The starting design was a 121-residue nanobody modelled against uL23, a protein of the bacterial large ribosomal subunit. All structures and outcomes described here were computed, and none was measured.

Target sequence: MKDPRDIIIAPHISERSMMDMEEKGWYTFKVALKSNKTEIKSAIEEIFDVAVEKVTTNRMPGKKRRMGHTQGRTPKWKKARVKLAEGDRIEIFEGV

Starting nanobody: QVQLVESGGGLVQAGGSLRLSCAASGFTFSSYPMHWYRQAPGKEREWVAAIRSSGDITHYADSVKGRFTISRDNAKNTVYLQMNSLKPEDTAVYYCNVALITSSYRMVDYWGQGTQVTVSS

Computed backbone of the complex, before any changes:
Amino acid sequence: MKDPRDIIIAPHISERSMMDMEEKGWYTFKVALKSNKTEIKSAIEEIFDVAVEKVTTNRMPGKKRRMGHTQGRTPKWKKARVKLAEGDRIEIFEGV
Amino acid sequence: QVQLVESGGGLVQAGGSLRLSCAASGFTFSSYPMHWYRQAPGKEREWVAAIRSSGDITHYADSVKGRFTISRDNAKNTVYLQMNSLKPEDTAVYYCNVALITSSYRMVDYWGQGTQVTVSS
């Protein structure tokens, strides 16, 4: 098995992804560009101890940025959306 | 505070065995999968093993499969790594790890200080 942290890089936060999480139980992640849906499913299940029903992915082109007199792009990345099995959720840790 | 403390490392001859422990506090240990990683000098940190919260499902890197066994005791908030048939290539600092998603929706890894394992040829 590959290291799940090589596949799942970070949760992806946007107004849309927070709404999807609250309303529909879909979670959004930044994942490795070379990852496939099977690898993403396995990695999420191992990191968070959940069952994943569905995975969708999109390649994102990176954003244009201005840096002084030059223009560049942030790196390309892959966005994954995962639907958890009914009754499963990824817990938010508050720290105490 | 989340705290992870590894112990049980040492110097051992090739073919020998060691058992590592990681004491956890500051989070609900029994609700989270736990992982072992290792890092040899000059190399990137390498994933070694994972165990789900119940302890019933385990996974291993190919390099250690059949030689290492991860286990946990949820009553003691402790995860273990039994290392058998040790090779010089297993020489590294070993870390336990948990990944949590915070209320700001960041995935945060917590690591212990690590415990040194040295396998002599």

Residues are numbered sequentially along each chain, without an antibody numbering scheme. The nanobody's CDR3 lay across a hydrophobic target surface that included Pro11, Ile13, Phe48, Ile92 and Phe93, while CDR2 met the target's acidic Glu45, Glu46 and Asp49. Framework residues Tyr37 and Trp47 rested against the target's N-terminus. Each step altered the parent, meaning the best design up to that point, and was compared with it.

## Step 1: S103V

The S103V variant was predicted to be about equivalent to the parent as a binder. In CDR3, Ser103 made a backbone-to-backbone hydrogen bond with target Phe93. Valine kept that bond and added packing against target Ile92 and Glu94, with no evident benefit. Serine was retained.

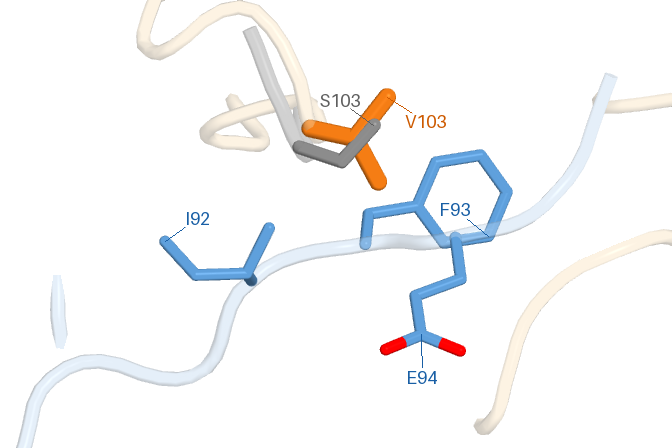
S103V beside target Ile92, Phe93 and Glu94, with the old side chain in gray, the new one in orange and target residues in blue. Throughout, dashed lines are the polar contacts of just the one model drawn; the text counts only contacts that most of the models share.

## Step 2: L100M

Predicted affinity increased following L100M. Both leucine and methionine at this CDR3 position lay against target Phe93, but the neighbouring binder residue Ile101 now reached target Phe29, and binder Arg52 gained packing against target Glu46. The flexible, unbranched methionine may have let the loop settle more closely. This variant became the parent.

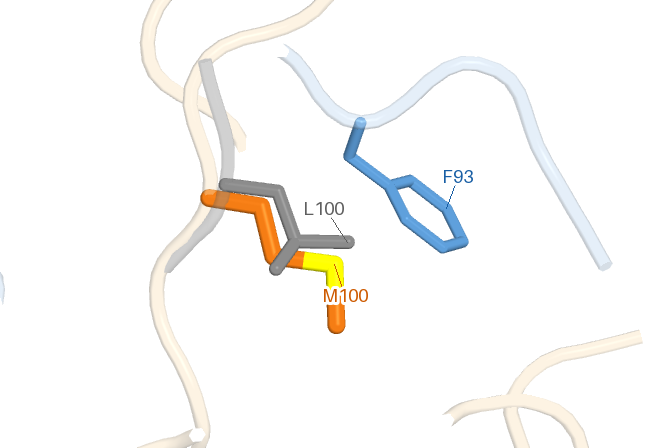
L100M beside target Phe93.

## Step 3: Y105Q

The Y105Q variant was predicted to bind worse than the parent. Tyr105 in CDR3 had covered target Ile13, Met18 and Met21, whereas the glutamine variant could not be placed reliably. A polar amide was probably a poor match for these nonpolar side chains, and the substitution was dropped.

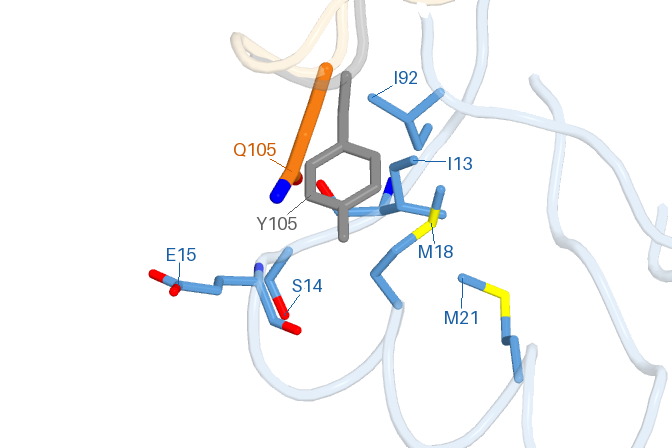
Y105Q with target residues including Ile13, Met18, Met21 and Ile92.

## Step 4: P33K

According to the prediction, P33K made binding far weaker. Pro33 in CDR1 had rested against target Asp49, and the model gave no dependable arrangement for lysine. Although a positive charge might seem suited to an acidic neighbour, there may have been too little room for so long a side chain. The parent was kept.

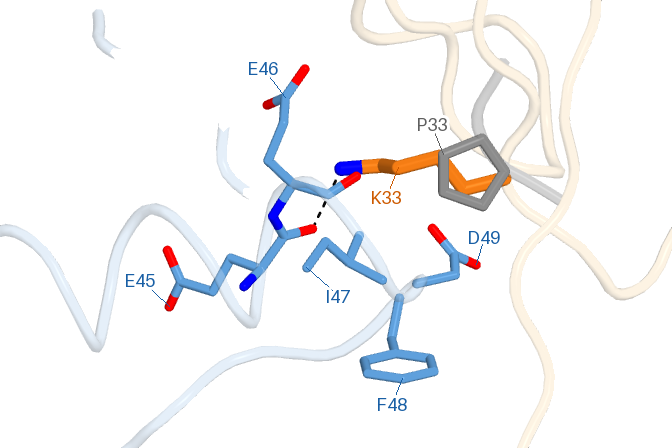
P33K beside the target stretch from Glu45 to Asp49.

## Step 5: I101L

The computed effect of I101L on binding was essentially flat. Leucine preserved this CDR3 residue's backbone hydrogen bond to target Phe93 and its packing with Pro11, Ile90 and Ile92. It lost target Phe29 and Phe48, while binder Tyr110 gained contact with target Phe93. These changes may have offset one another, and isoleucine stayed.

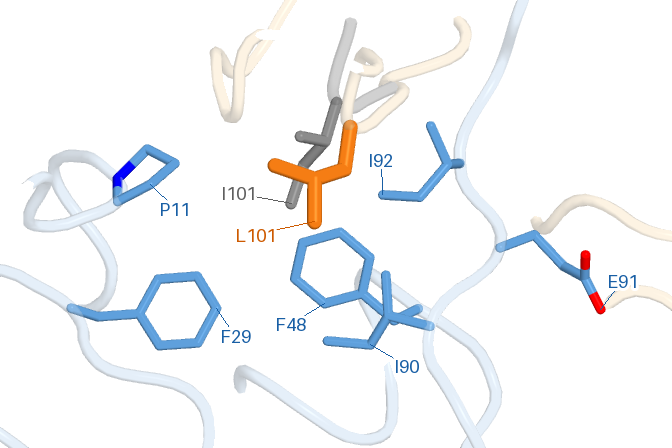
I101L among target Pro11, Phe29, Phe48, Ile90, Glu91 and Ile92.

## Step 6: I57W

The predicted interface for I57W was worse than that of the parent. Ile57 in CDR2 had only grazed target Glu46, and the tryptophan variant had no well-defined placement. A bulky ring may have been hard to accommodate there, although the contacts did not establish a cause. It was not carried forward.

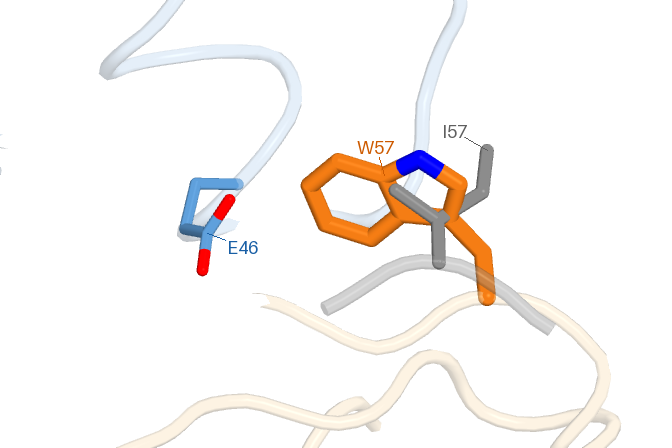
I57W beside target Glu46.

## Step 7: Y32R

Set against the parent, the Y32R variant was a stronger predicted binder. Tyr32 in CDR1 had made only marginal contact with target Phe93, and arginine merely brushed Glu91 and Phe93. The clearer gains lay elsewhere: binder Pro33 packed against target Ile47, binder His35 hydrogen-bonded to the backbone of target Glu46, and binder Tyr110 met target Phe93. The benefit may therefore have been indirect, perhaps helped by attraction to the negative charge of target Glu91. Y32R joined L100M in the parent.

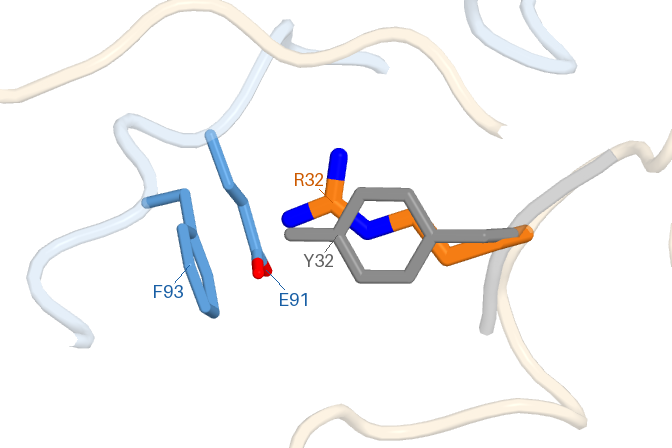
Y32R near target Glu91 and Phe93.

## Step 8: S103T

Modelled affinity was roughly maintained following S103T. Like valine, threonine added contact with target Ile92 and Glu94 while preserving the backbone bond to Phe93. A branched side chain thus offered no clear advantage with or without a hydroxyl group, and the parent was unchanged.

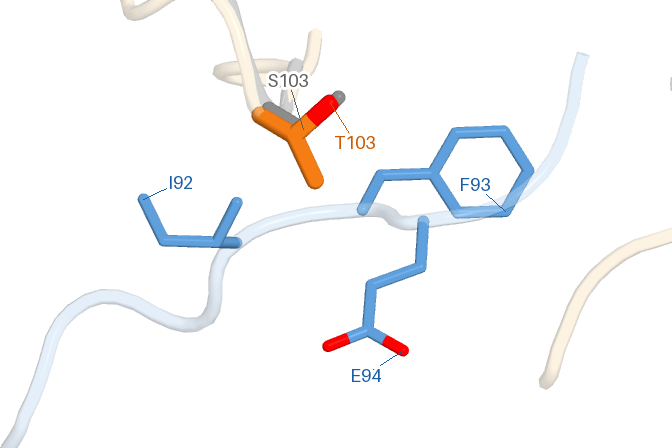
S103T beside target Ile92, Phe93 and Glu94.

## Step 9: I101F+T102I

The I101F+T102I variant bound the target worse in the model. In CDR3, Phe101 kept the contacts of isoleucine and added target Tyr27 and Ile90, while Ile102 packed against target Phe93, which threonine had scarcely reached. However, binder Ser103 lost its backbone bond to target Phe93, and binder Tyr105 lost contact with target Ile92. The extra bulk may have displaced the rest of the loop, though neither substitution could be blamed individually. Both were discarded.

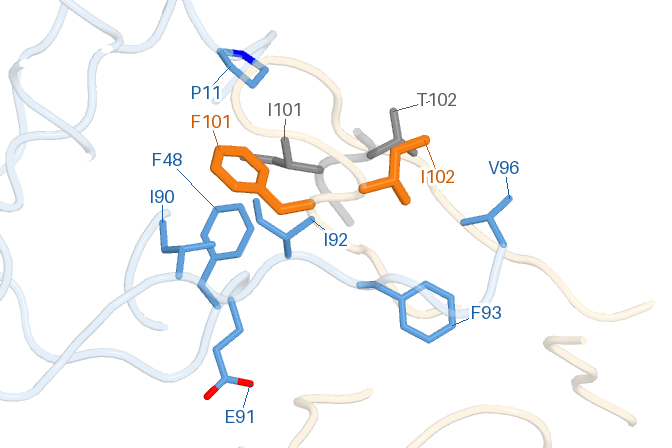
I101F+T102I with target residues including Pro11, Phe48, Ile90, Ile92 and Phe93.

## Step 10: I57H+H59W

Together, I57H+H59W were predicted to make binding far weaker. In CDR2, His57 made no consistent contact where isoleucine had skimmed target Glu46. Trp59 still lay against target Met1 and Glu46 but lacked the hydrogen bond that histidine had made to the latter. Binder Arg52 lost its packing and salt bridge with target Glu45. Around target Glu46, binder His35 switched its hydrogen bond from backbone to side chain, and binder Ala50 gained contact. Disruption of this polar network plausibly explained the decline, but the two substitutions were not tested separately. Neither was kept.

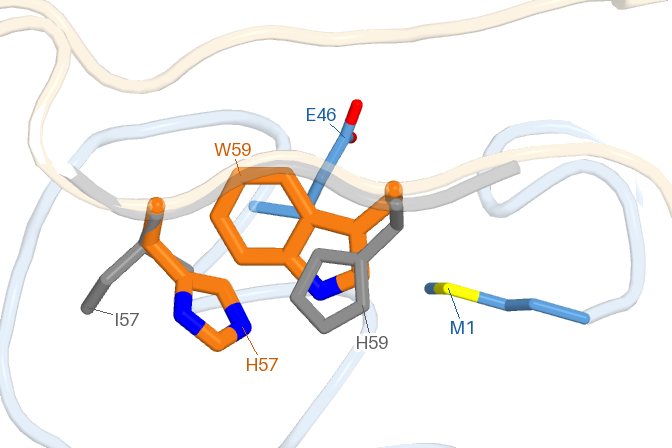
I57H+H59W beside target Met1 and Glu46.

## Step 11: S31G

The computed outcome of S31G was neutral for binding. Ser31 in CDR1 lay just within reach of target Asp49, and glycine made no persistent contact. The serine side chain apparently contributed little, and the parent stood.

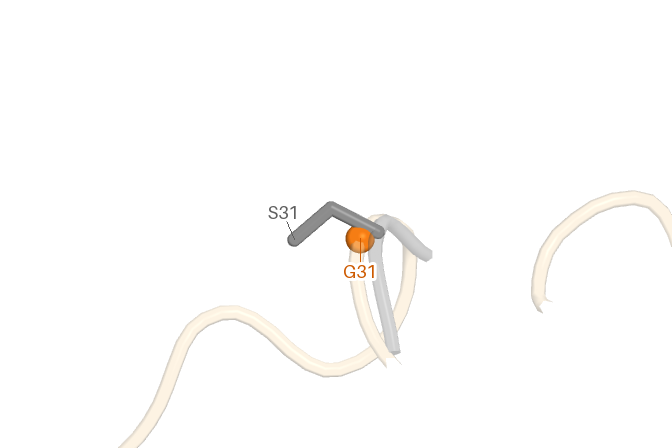
S31G, with no target residue close enough to be drawn.

## Step 12: S103Q

The modelled interface for S103Q was about equal to that of the parent. Glutamine also reached target Ile92 and Glu94 and kept the backbone bond to Phe93. Similar results from such different side chains suggested that this position acted mainly through its backbone. Serine again remained.

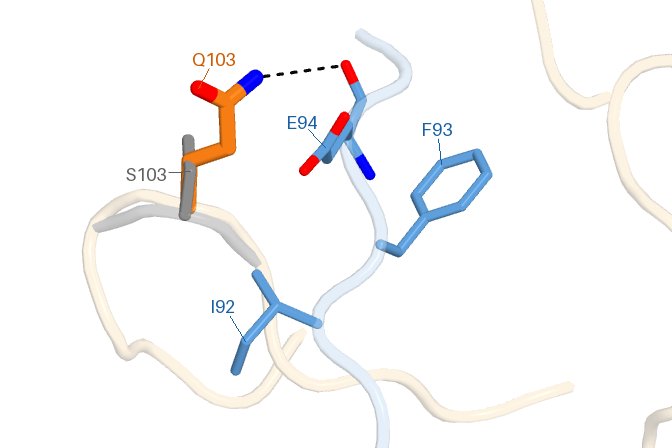
S103Q beside target Ile92, Phe93 and Glu94.

## Step 13: P33A+Y105I

The P33A+Y105I variant was predicted to be a stronger binder than the parent. In CDR1, Pro33 had packed along target Glu46 to Asp49, a stretch that alanine touched only lightly. In CDR3, Ile105 kept tyrosine's contact with target Ile13 and exchanged Met18 and Ile92 for Pro11. Binder Ile101 gained target Ile90, while binder Arg52 lost its salt bridge to target Glu45. Isoleucine may have fitted the nonpolar surface better, or alanine may have eased crowding, but the gain could be assigned only to the pair. Both entered the parent.

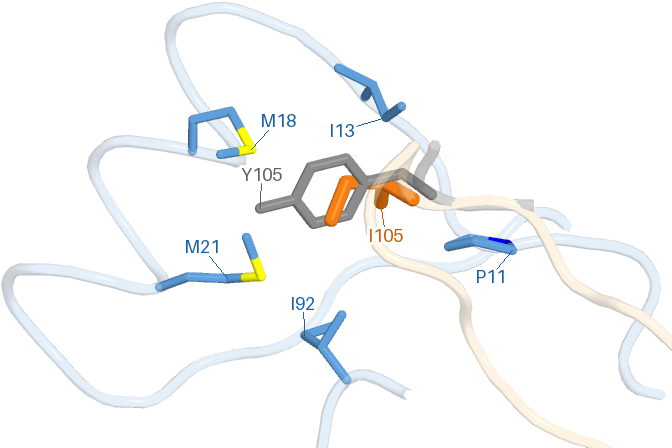
Y105I with target Pro11, Ile13, Met18, Met21 and Ile92.

## Step 14: M107D

Expected affinity fell sharply following M107D. Met107 in CDR3 had nestled against target Arg5, Ile8 and Phe48, whereas the aspartate variant could not be positioned with confidence. Placing a short, charged group in this largely nonpolar site probably cost more than any attraction to target Arg5 could repay. Methionine was retained.

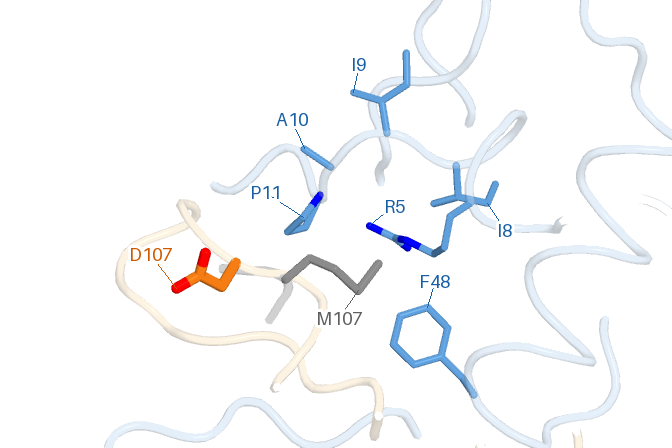
M107D with target residues including Arg5, Ile8, Pro11 and Phe48.

## Step 15: S103V

Made on the updated parent, the S103V variant was predicted to bind about as well as that parent. Valine again added packing with target Ile92 and Glu94 to the backbone bond with Phe93. The intervening substitutions had evidently left this position tolerant, and valine was not adopted.

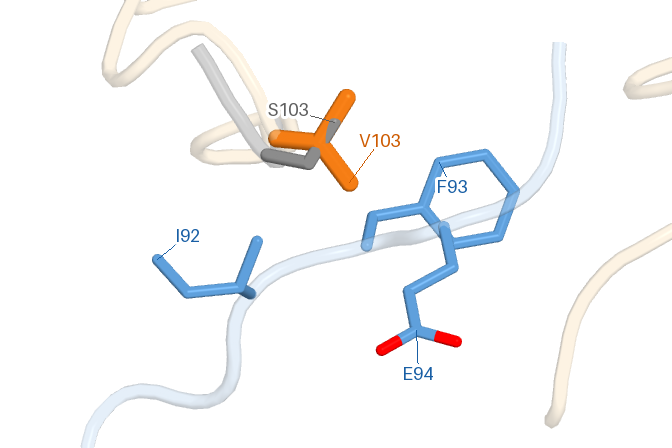
S103V beside target Ile92, Phe93 and Glu94.

## Step 16: S104T

In the prediction, S104T made no appreciable difference to binding. Neither serine nor threonine at this CDR3 position held a stable contact with the target, consistent with that result. The parent was left as it was.

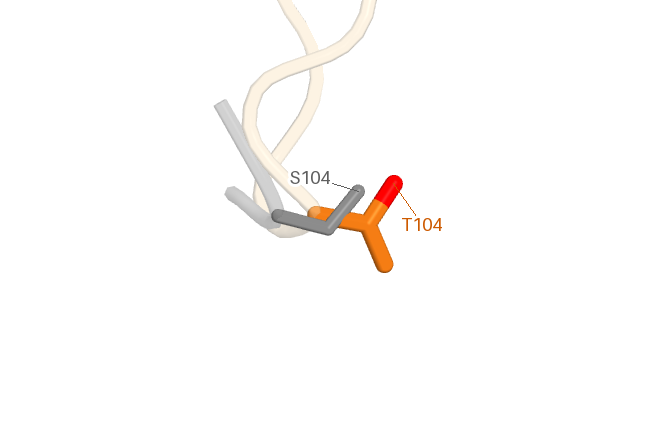
S104T, with no target residue near enough to be shown.

## The best design and the target's preferences

The best design carried Y32R+P33A+L100M+Y105I. It was predicted to bind far better than the starting nanobody, and its interface was modelled with moderate confidence.

Final sequence: QVQLVESGGGLVQAGGSLRLSCAASGFTFSSRAMHWYRQAPGKEREWVAAIRSSGDITHYADSVKGRFTISRDNAKNTVYLQMNSLKPEDTAVYYCNVAMITSSIRMVDYWGQGTQVTVSS

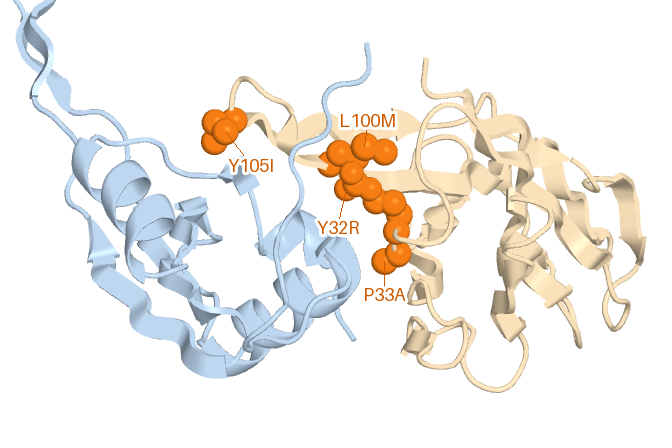
The final complex, with the target in pale blue, the binder in pale orange and side chains that differ from the start as orange spheres.

The predictions favored nonpolar CDR3 side chains of moderate size on the target's hydrophobic surface: Met100 against target Phe93, Ile101 among target Pro11, Phe29, Phe48, Ile90 and Ile92, and Met107 against target Arg5, Ile8 and Phe48. Leucine served about equally at binder position 101, and Ile105, on target Pro11 and Ile13, was favored together with a small Ala33 in CDR1. The backbones of binder residues 101 and 103 bonded to target Phe93, while positions 31, 103 and 104 tolerated the substitutions tried.

Around this core, the favored binder offered polar partners, with His35, Arg52, Ser53 and His59 engaging target Glu46 and Asp49. Arginine was also preferred to tyrosine at binder position 32. Binder Tyr37, Trp47 and Asp109 held the target's N-terminal residues, although they were never varied. The predictions argued against glutamine at binder position 105, aspartate at 107, lysine at 33 and tryptophan at 57, and against the bulkier pairs I101F+T102I and I57H+H59W, which gained packing but gave up existing hydrogen bonds.